Student: This site on a ribonuclease HI family protein from an Anaerolineae bacterium mixes greasy and aromatic side chains with lysines and glutamates. How can a small binder cover the former without stranding the charges?

The target sequence is: MPLHFVADEVEGRADYTIIFDGGSQGNPGPGYGSYALVRERDGKRRLVRLDFGRQMTNNEAEYEALIAGLQGLIERIEAAGRSPGDFTVEVRGDSALVMHQVEGTWKAKDDRMRLLRNRVRELLARFKAHRLVLQGREETVGALGH

The starting minibinder is: QEEEDEADAERMARELMRKLGLSGRFGQSFVAPMPQHPEYRRLVRELAERRGIEDEDSEEMQEILARVISAVFALIEAQ

Predicted starting complex, target first:
Amino acid sequence: MPLHFVADEVEGRADYTIIFDGGSQGNPGPGYGSYALVRERDGKRRLVRLDFGRQMTNNEAEYEALIAGLQGLIERIEAAGRSPGDFTVEVRGDSALVMHQVEGTWKAKDDRMRLLRNRVRELLARFKAHRLVLQGREETVGALGH
Amino acid sequence: QEEEDEADAERMARELMRKLGLSGRFGQSFVAPMPQHPEYRRLVRELAERRGIEDEDSEEMQEILARVISAVFALIEAQ
């Protein structure tokens, strides 16, 4: 099972990097998360904290944080008059479940997970190419300022 | 059950570290074709059998395997 999914069209450094993390207070419990957007050409970084305002599982919160990060990046690209199809994106995080389900090496059998996975795939498909990188928790929280 | 999941994940992570030589090599990210490795597949099957999990693709199995992967990263970082 490859844990570093190299999209064939992303060679070297991607144009943007998204780092995401999500969780809940309890499982299920109030959902929260954060993401960072990194523009790789100059290293400019934007950190966003998220309060999902509802009960969810830890895995749902991980998915929702990633969705928010992807949507936020697309919105910024479009606000600048460009298309996400002009750019490559790298996604980093410590959720093995999200990364493997999105990549397809683990099946999303639960209806809620399948809907979230499909939404992530739809958003990723907006970009020229993407790369998913599974990393450890310490690296992820460090990147998000936790 | 969560105590069982964590104990199983720790045990499997330590065996993967030993059998696959994962020390130090995967500092920033875990990059390996682990699912095709015979040791990984054997350990997954053994875990499923011990826990009575008939569907290795179930969310229950995935949550345990996610704990295994997290434990591997933590063990690498502790070196």

Tutor: We can compare variants, each built on the best design so far, the template. All structures and binding changes here are computed, not measured.

Student: Give a verdict on the binder substitutions p.Gly27Pro and p.Ile69Tyr: tighter, looser, or the same?

Tutor: Predicted tighter, so both enter the template. In the binder's fourth helix, Ile69 rests on target Ala96 and Trp106. Tyrosine also reaches Leu134 and His100, hydrogen-bonding to the latter. Broader coverage plausibly helps, though loop residue Pro27 may contribute without a lasting contact.

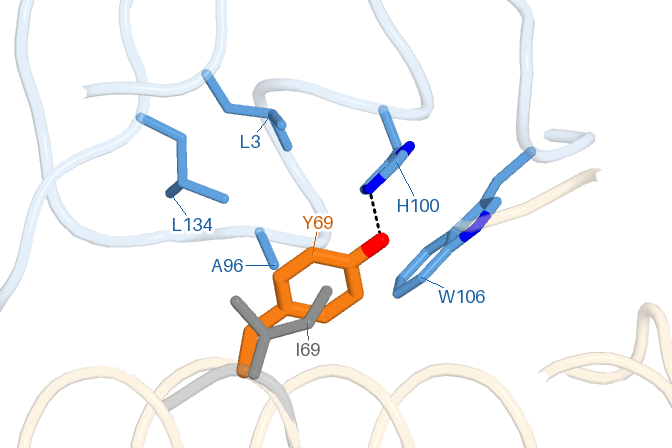
Binder p.Ile69Tyr near target Ala96, His100, Trp106 and Leu134, with the old side chain gray, the new orange and the target blue. The close-ups each come from a single predicted structure, whose polar contacts are dashed; a bond that most other predictions lack is treated as absent in the text.

Student: What do p.Val31Ala, p.Leu65Lys and p.Glu77Ser do to the strength of the complex?

Tutor: They weaken it greatly, the model predicts. Ala31, like valine, makes no lasting contact, and Ser77 replaces a like-charge encounter with target Glu138 with a hydrogen bond. I suspect Lys65, which brings a charge to where leucine lies against target Trp106.

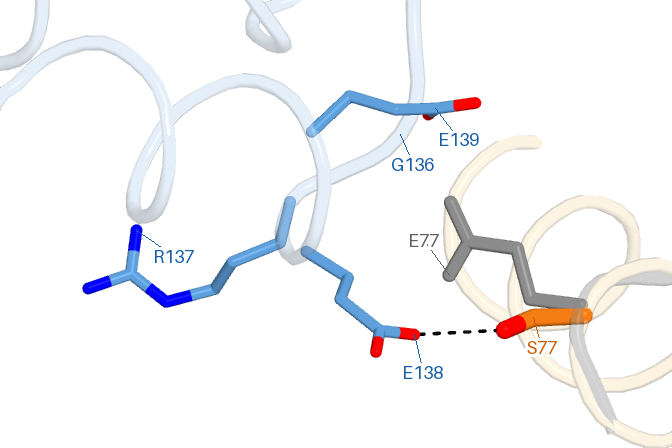
Binder p.Glu77Ser near target Glu138 and Glu139.

Student: Are p.Val31Ala and p.Glu77Val bad news for binding?

Tutor: No, the prediction is neutral, and the template stands. Ala31 now meets target Leu3, while Val77 only grazes Glu138. Removing that repulsion brings no evident net gain, but alanine's tolerance here adds to the suspicion on Lys65.

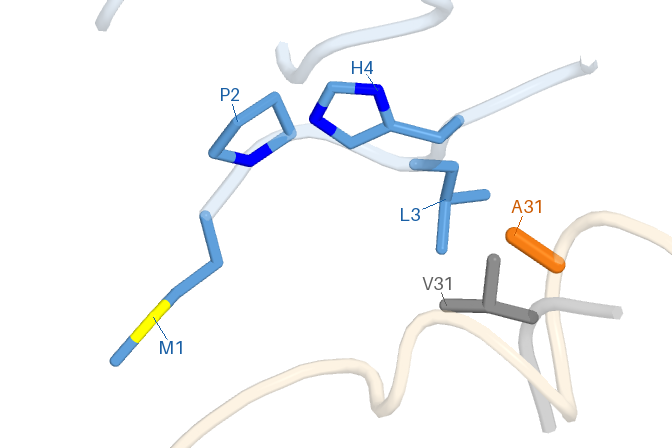
Binder p.Val31Ala near target Leu3.

Student: Your verdict on p.Gln62Met with p.Phe73Arg?

Tutor: Predicted far looser, with no reliable placement of the binder. In the template, Gln62 hydrogen-bonds to target Gln101 and the Lys107 backbone, which methionine cannot mimic. Phe73 covers target Leu134, Gln135 and Gly136, where a charge may fit poorly. Either loss could be responsible.

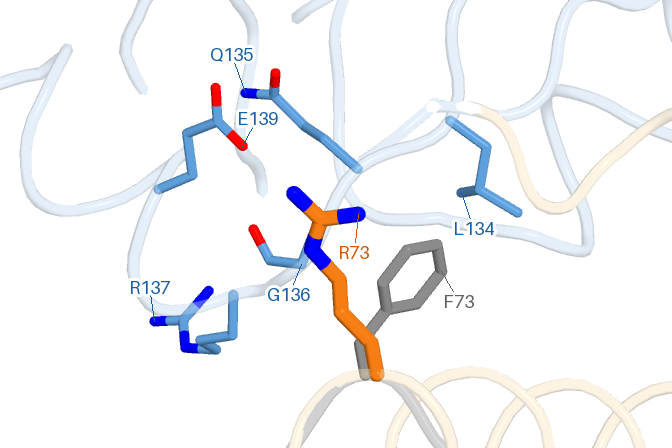
Binder p.Phe73Arg, overlaid on the earlier pose, near target Leu134, Gln135 and Gly136.

Student: How do p.Val31Tyr and p.Phe73Thr affect the complex?

Tutor: They sharply weaken the modelled binding. Tyr31 gains only a glancing touch on target His100 and Leu134. Thr73 loses Leu134 and skims Gln135 and Gly136, probably being too short to replace the ring.

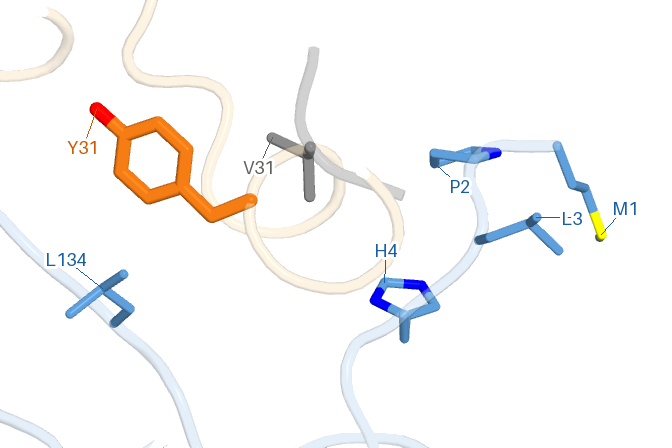
Binder p.Val31Tyr near target Leu3 and Leu134.

Student: Do p.Glu63Leu and p.Phe73His spell trouble?

Tutor: Yes, predicted binding suffers badly. Leu63 gives up glutamate's hydrogen bond to target Asn59. His73 hydrogen-bonds to the target's Gly136 backbone but leaves Leu134, suggesting that a smaller, polar ring is a poor substitute, though the two effects are entangled.

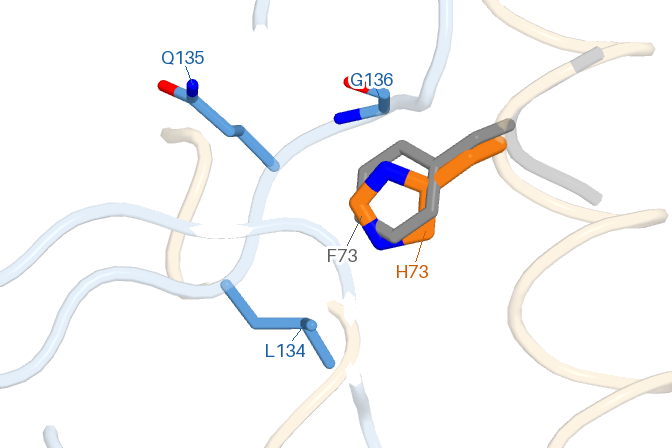
Binder p.Phe73His near target Leu134, Gln135 and Gly136.

Student: Tighter or looser with p.Asp55Glu and p.Glu77Ile?

Tutor: Looser, by prediction. Binder loop position 55 keeps its salt bridge to target Lys109, and Ile77 brushes Glu138 much as valine does. The pose shifts, but the contacts don't explain the decline.

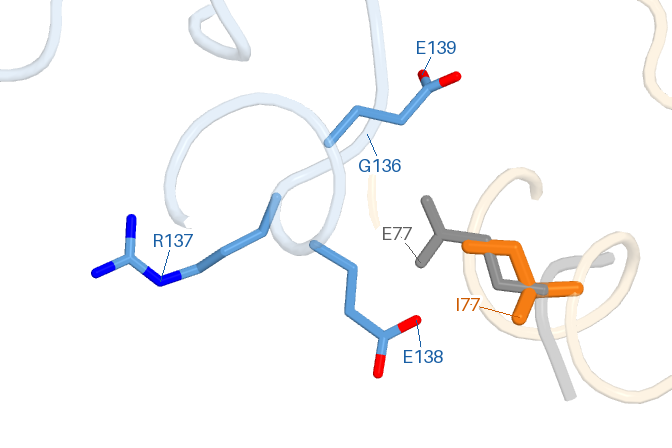
Binder p.Glu77Ile near target Glu138 and Glu139.

Student: What do p.Tyr69Phe and p.Glu77Ser do to binding strength?

Tutor: Nothing notable is predicted, so neither is kept. Phe69 retains tyrosine's packing without the hydrogen bond to target His100, and Ser77 drops away from Glu138. The ring seems to matter more than its hydroxyl, unless the substitutions offset each other.

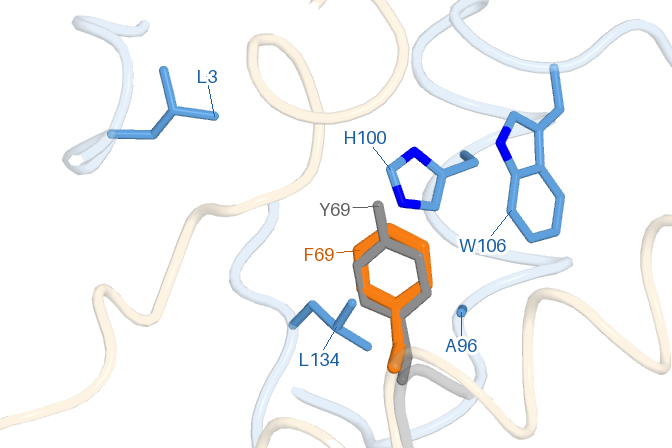
Binder p.Tyr69Phe near target Ala96, His100, Trp106 and Leu134.

Student: Is pairing p.Pro35Glu with p.Glu77Arg bad news?

Tutor: No, good news: predicted binding rises, and both join the template. In the binder's second helix, Pro35 scarcely reaches target His100, whereas glutamate lies against it and hydrogen-bonds to Trp106. Arg77 turns repulsion into salt bridges with target Glu138 and Glu139. Either could supply the gain.

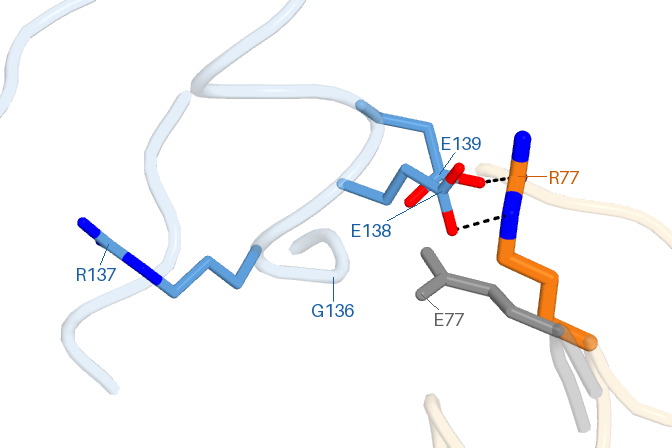
Binder p.Glu77Arg near target Glu138 and Glu139.

Student: What is the verdict on p.Ser23Asp, p.Glu35Leu and p.Tyr69Phe?

Tutor: Computed as looser. Position 23 stays out of contact. Leu35 loses the hydrogen bond to target Trp106 and most of its packing, while Phe69 loses the bond to His100. Since Phe69 is tolerated earlier, Leu35 is the likelier culprit.

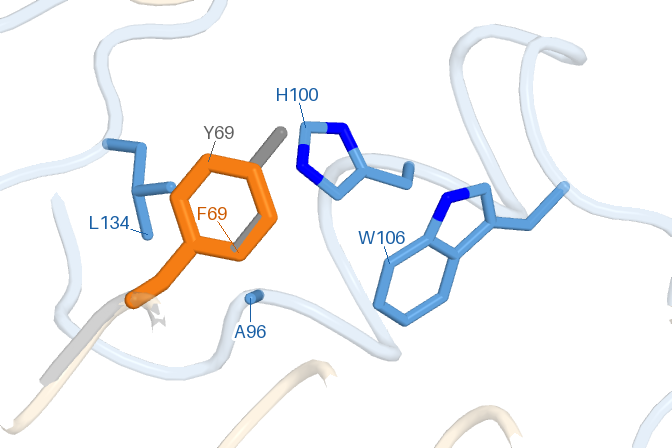
Binder p.Tyr69Phe beside target Ala96, His100, Trp106 and Leu134.

Student: How does the complex respond to p.Phe30Leu and p.Glu35Asp?

Tutor: Its predicted strength hardly changes, and the template stays. Leu30 gives up phenylalanine's contacts with target Phe5 and Glu103, which appear dispensable. Asp35 still hydrogen-bonds to target Trp106, so a shorter acid seems adequate.

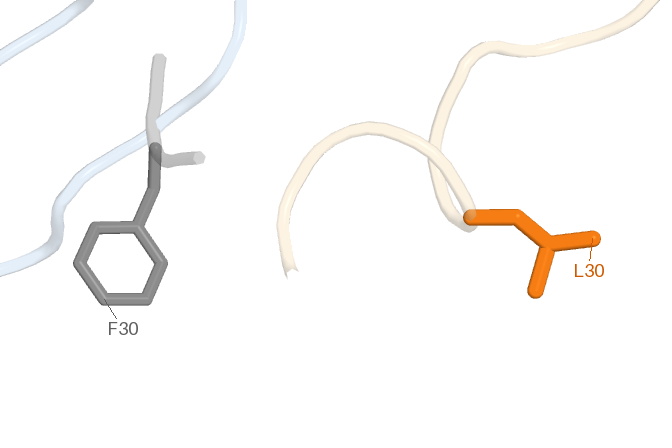
Binder p.Phe30Leu, with the old binder overlaid on the new pose and no target residue close enough to draw.

Student: Do p.Asp55Gln and p.Phe73Ala hurt?

Tutor: Yes, severely, in the prediction. Gln55 reduces the salt bridge with target Lys109 to a hydrogen bond, and binder Asp57 loses target Lys107. Ala73 only brushes target Gly136. Both the charge pairing and the hydrophobic cover erode, so the blame may be shared.

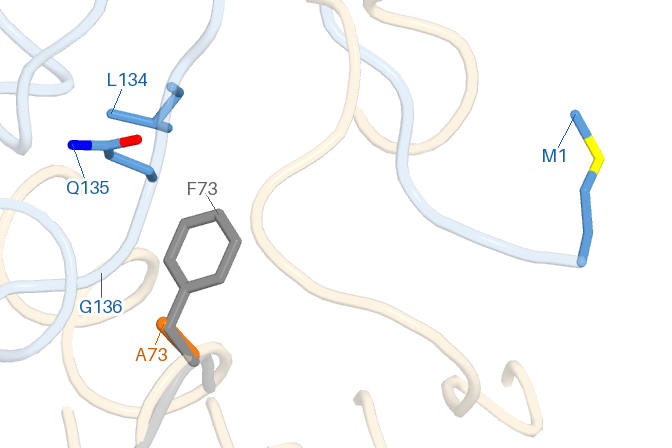
Binder p.Phe73Ala near target Leu134, Gln135 and Gly136.

Student: Tighter, looser or the same for p.Val31Ile with p.Asp57Phe?

Tutor: Predicted looser. Ile31 sits more snugly than valine on target His100 and Leu134, but Phe57 forfeits the loop's salt bridge to Lys107 and merely grazes Lys109. That lysine-bearing target loop probably prefers an acid.

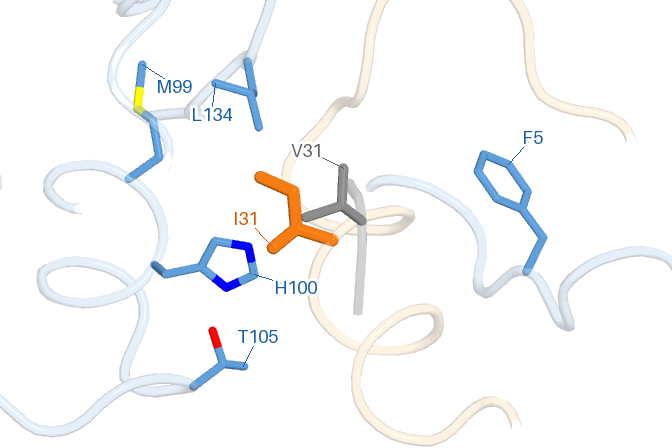
Binder p.Val31Ile near target His100 and Leu134.

Student: What do p.Phe26Leu, p.Gln28Ile and p.Pro33Lys do to the complex?

Tutor: They strengthen it in the model, and all enter the template. Ile28 leaves glutamine's contact with target Met1 and nestles against Met99, His100, Glu103 and Leu132. The backbones of Ile28 and the previously unengaged position 26 hydrogen-bond to those of target Leu132 and Leu134, respectively, while binder Arg25 settles on target Arg92 and Val133. Position 33 stays clear. This grip along a target strand plausibly outweighs binder Glu35's lost bond to Trp106.

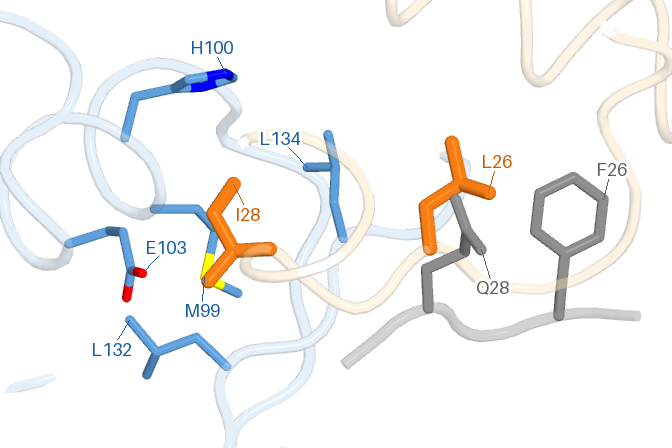
Binder p.Gln28Ile and p.Phe26Leu near target Met99, His100, Glu103, Leu132 and Leu134, with the old binder overlaid on the new pose.

Student: Are p.Leu26Ile and p.Phe73Ser bad news?

Tutor: Yes, computed binding falls steeply. Ile26 preserves the backbone bond to target Leu134, but Ser73 abandons that residue, and binder Arg25 loses target Gln135. Removing the phenyl ring again looks like the main cost.

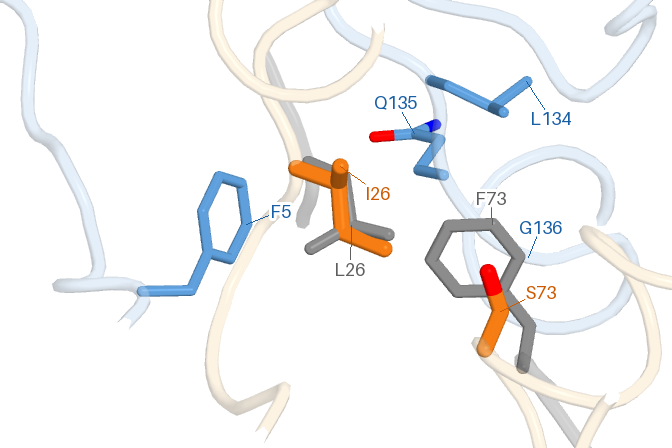
Binder p.Leu26Ile and p.Phe73Ser near target Leu134, Gln135 and Gly136.

Student: And the verdict on p.Glu35Asp with p.Phe73Arg?

Tutor: Far looser in the prediction, with a different pose altogether. Position 35 trades target His100 for a salt bridge with Arg117, and position 73 moves from the Leu134 patch to His130. Asp35 is tolerated on an earlier template, which points toward Arg73.

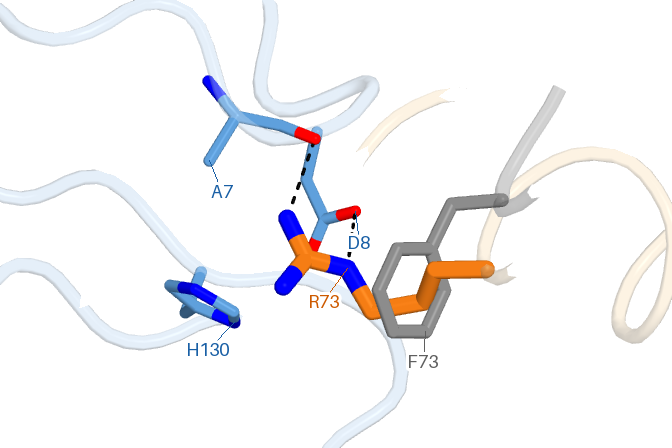
Binder p.Phe73Arg near target Ala7, Asp8 and His130, with the old binder overlaid on the new pose.

Student: What happens to binding strength with p.Arg25Ile and p.Leu65Gly?

Tutor: The model weakens it drastically. Ile25 loses arginine's hydrogen bond to target Gln135 and salt bridge to Glu139, and binder Leu26 loses its backbone bond. Gly65 leaves little against target Trp106 and may destabilize its own helix. Both are plausible causes.

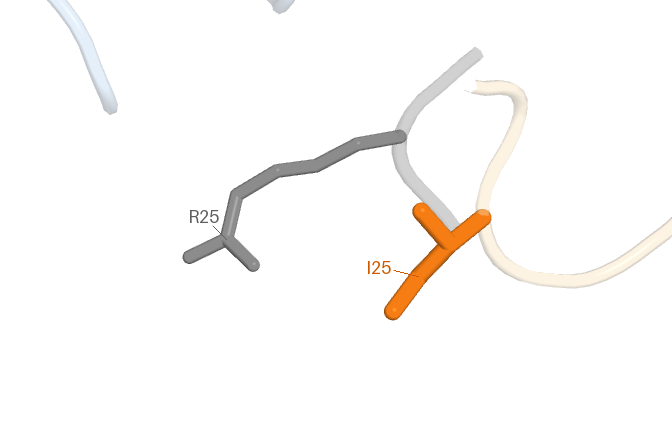
Binder p.Arg25Ile, with the old binder overlaid on the new pose and no target residue near enough to draw.

Student: Do p.Asp55Asn, p.Gln62Asn and p.Ala66Tyr spell trouble?

Tutor: Yes, predicted binding suffers greatly, and no trustworthy pose emerges. Asn55 lacks the charge to pair with target Lys109, Asn62 may fall short of Gln101 and Lys107, and Tyr66 may crowd Ala96 and Trp106, which alanine just touches. These remain guesses.

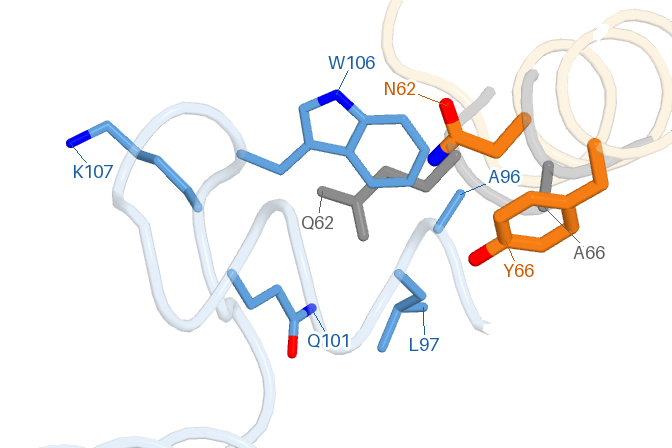
Binder p.Gln62Asn and p.Ala66Tyr near target Ala96, Gln101, Trp106 and Lys107.

Student: Which design comes out best?

Tutor: The template carrying p.Phe26Leu, p.Gly27Pro, p.Gln28Ile, p.Pro33Lys, p.Pro35Glu, p.Ile69Tyr and p.Glu77Arg. It is predicted to bind far better than the start, with a confidently modelled interface.

Its sequence is: QEEEDEADAERMARELMRKLGLSGRLPISFVAKMEQHPEYRRLVRELAERRGIEDEDSEEMQEILARVYSAVFALIRAQ

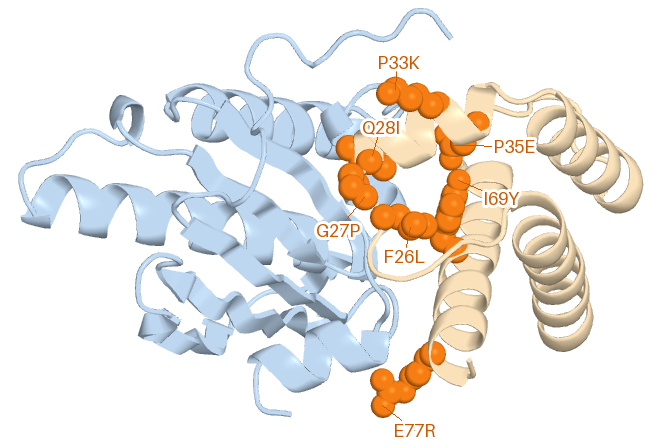
The final complex, with the target pale blue, the binder pale orange and side chains that differ from the start as orange spheres.

Student: So what does this target want?

Tutor: The predictions favor a hydrophobic center: binder Phe73 over target Leu134 through Gly136, an aromatic ring at binder 69 against Ala96, His100 and Leu134, and binder Leu65 on Trp106. Beside these, they favor binder Ile28 against Met99 and Leu132, with backbone pairing along the target strand.

Around that center, they favor matched polar groups: binder Gln62 for target Gln101 and the Lys107 backbone, an acid at binder 35 near His100, aspartates at 55 and 57 for the target's Lys109 and Lys107, and arginines at 25 and 77 for its Glu139 and Glu138.

Substitutions always come in groups here, so individual roles are inferred. Still, the predictions argue against shrinking or charging binder position 65, neutralizing the loop aspartates, or changing Gln62. Most consistently, they disfavor small, polar or charged replacements for Phe73.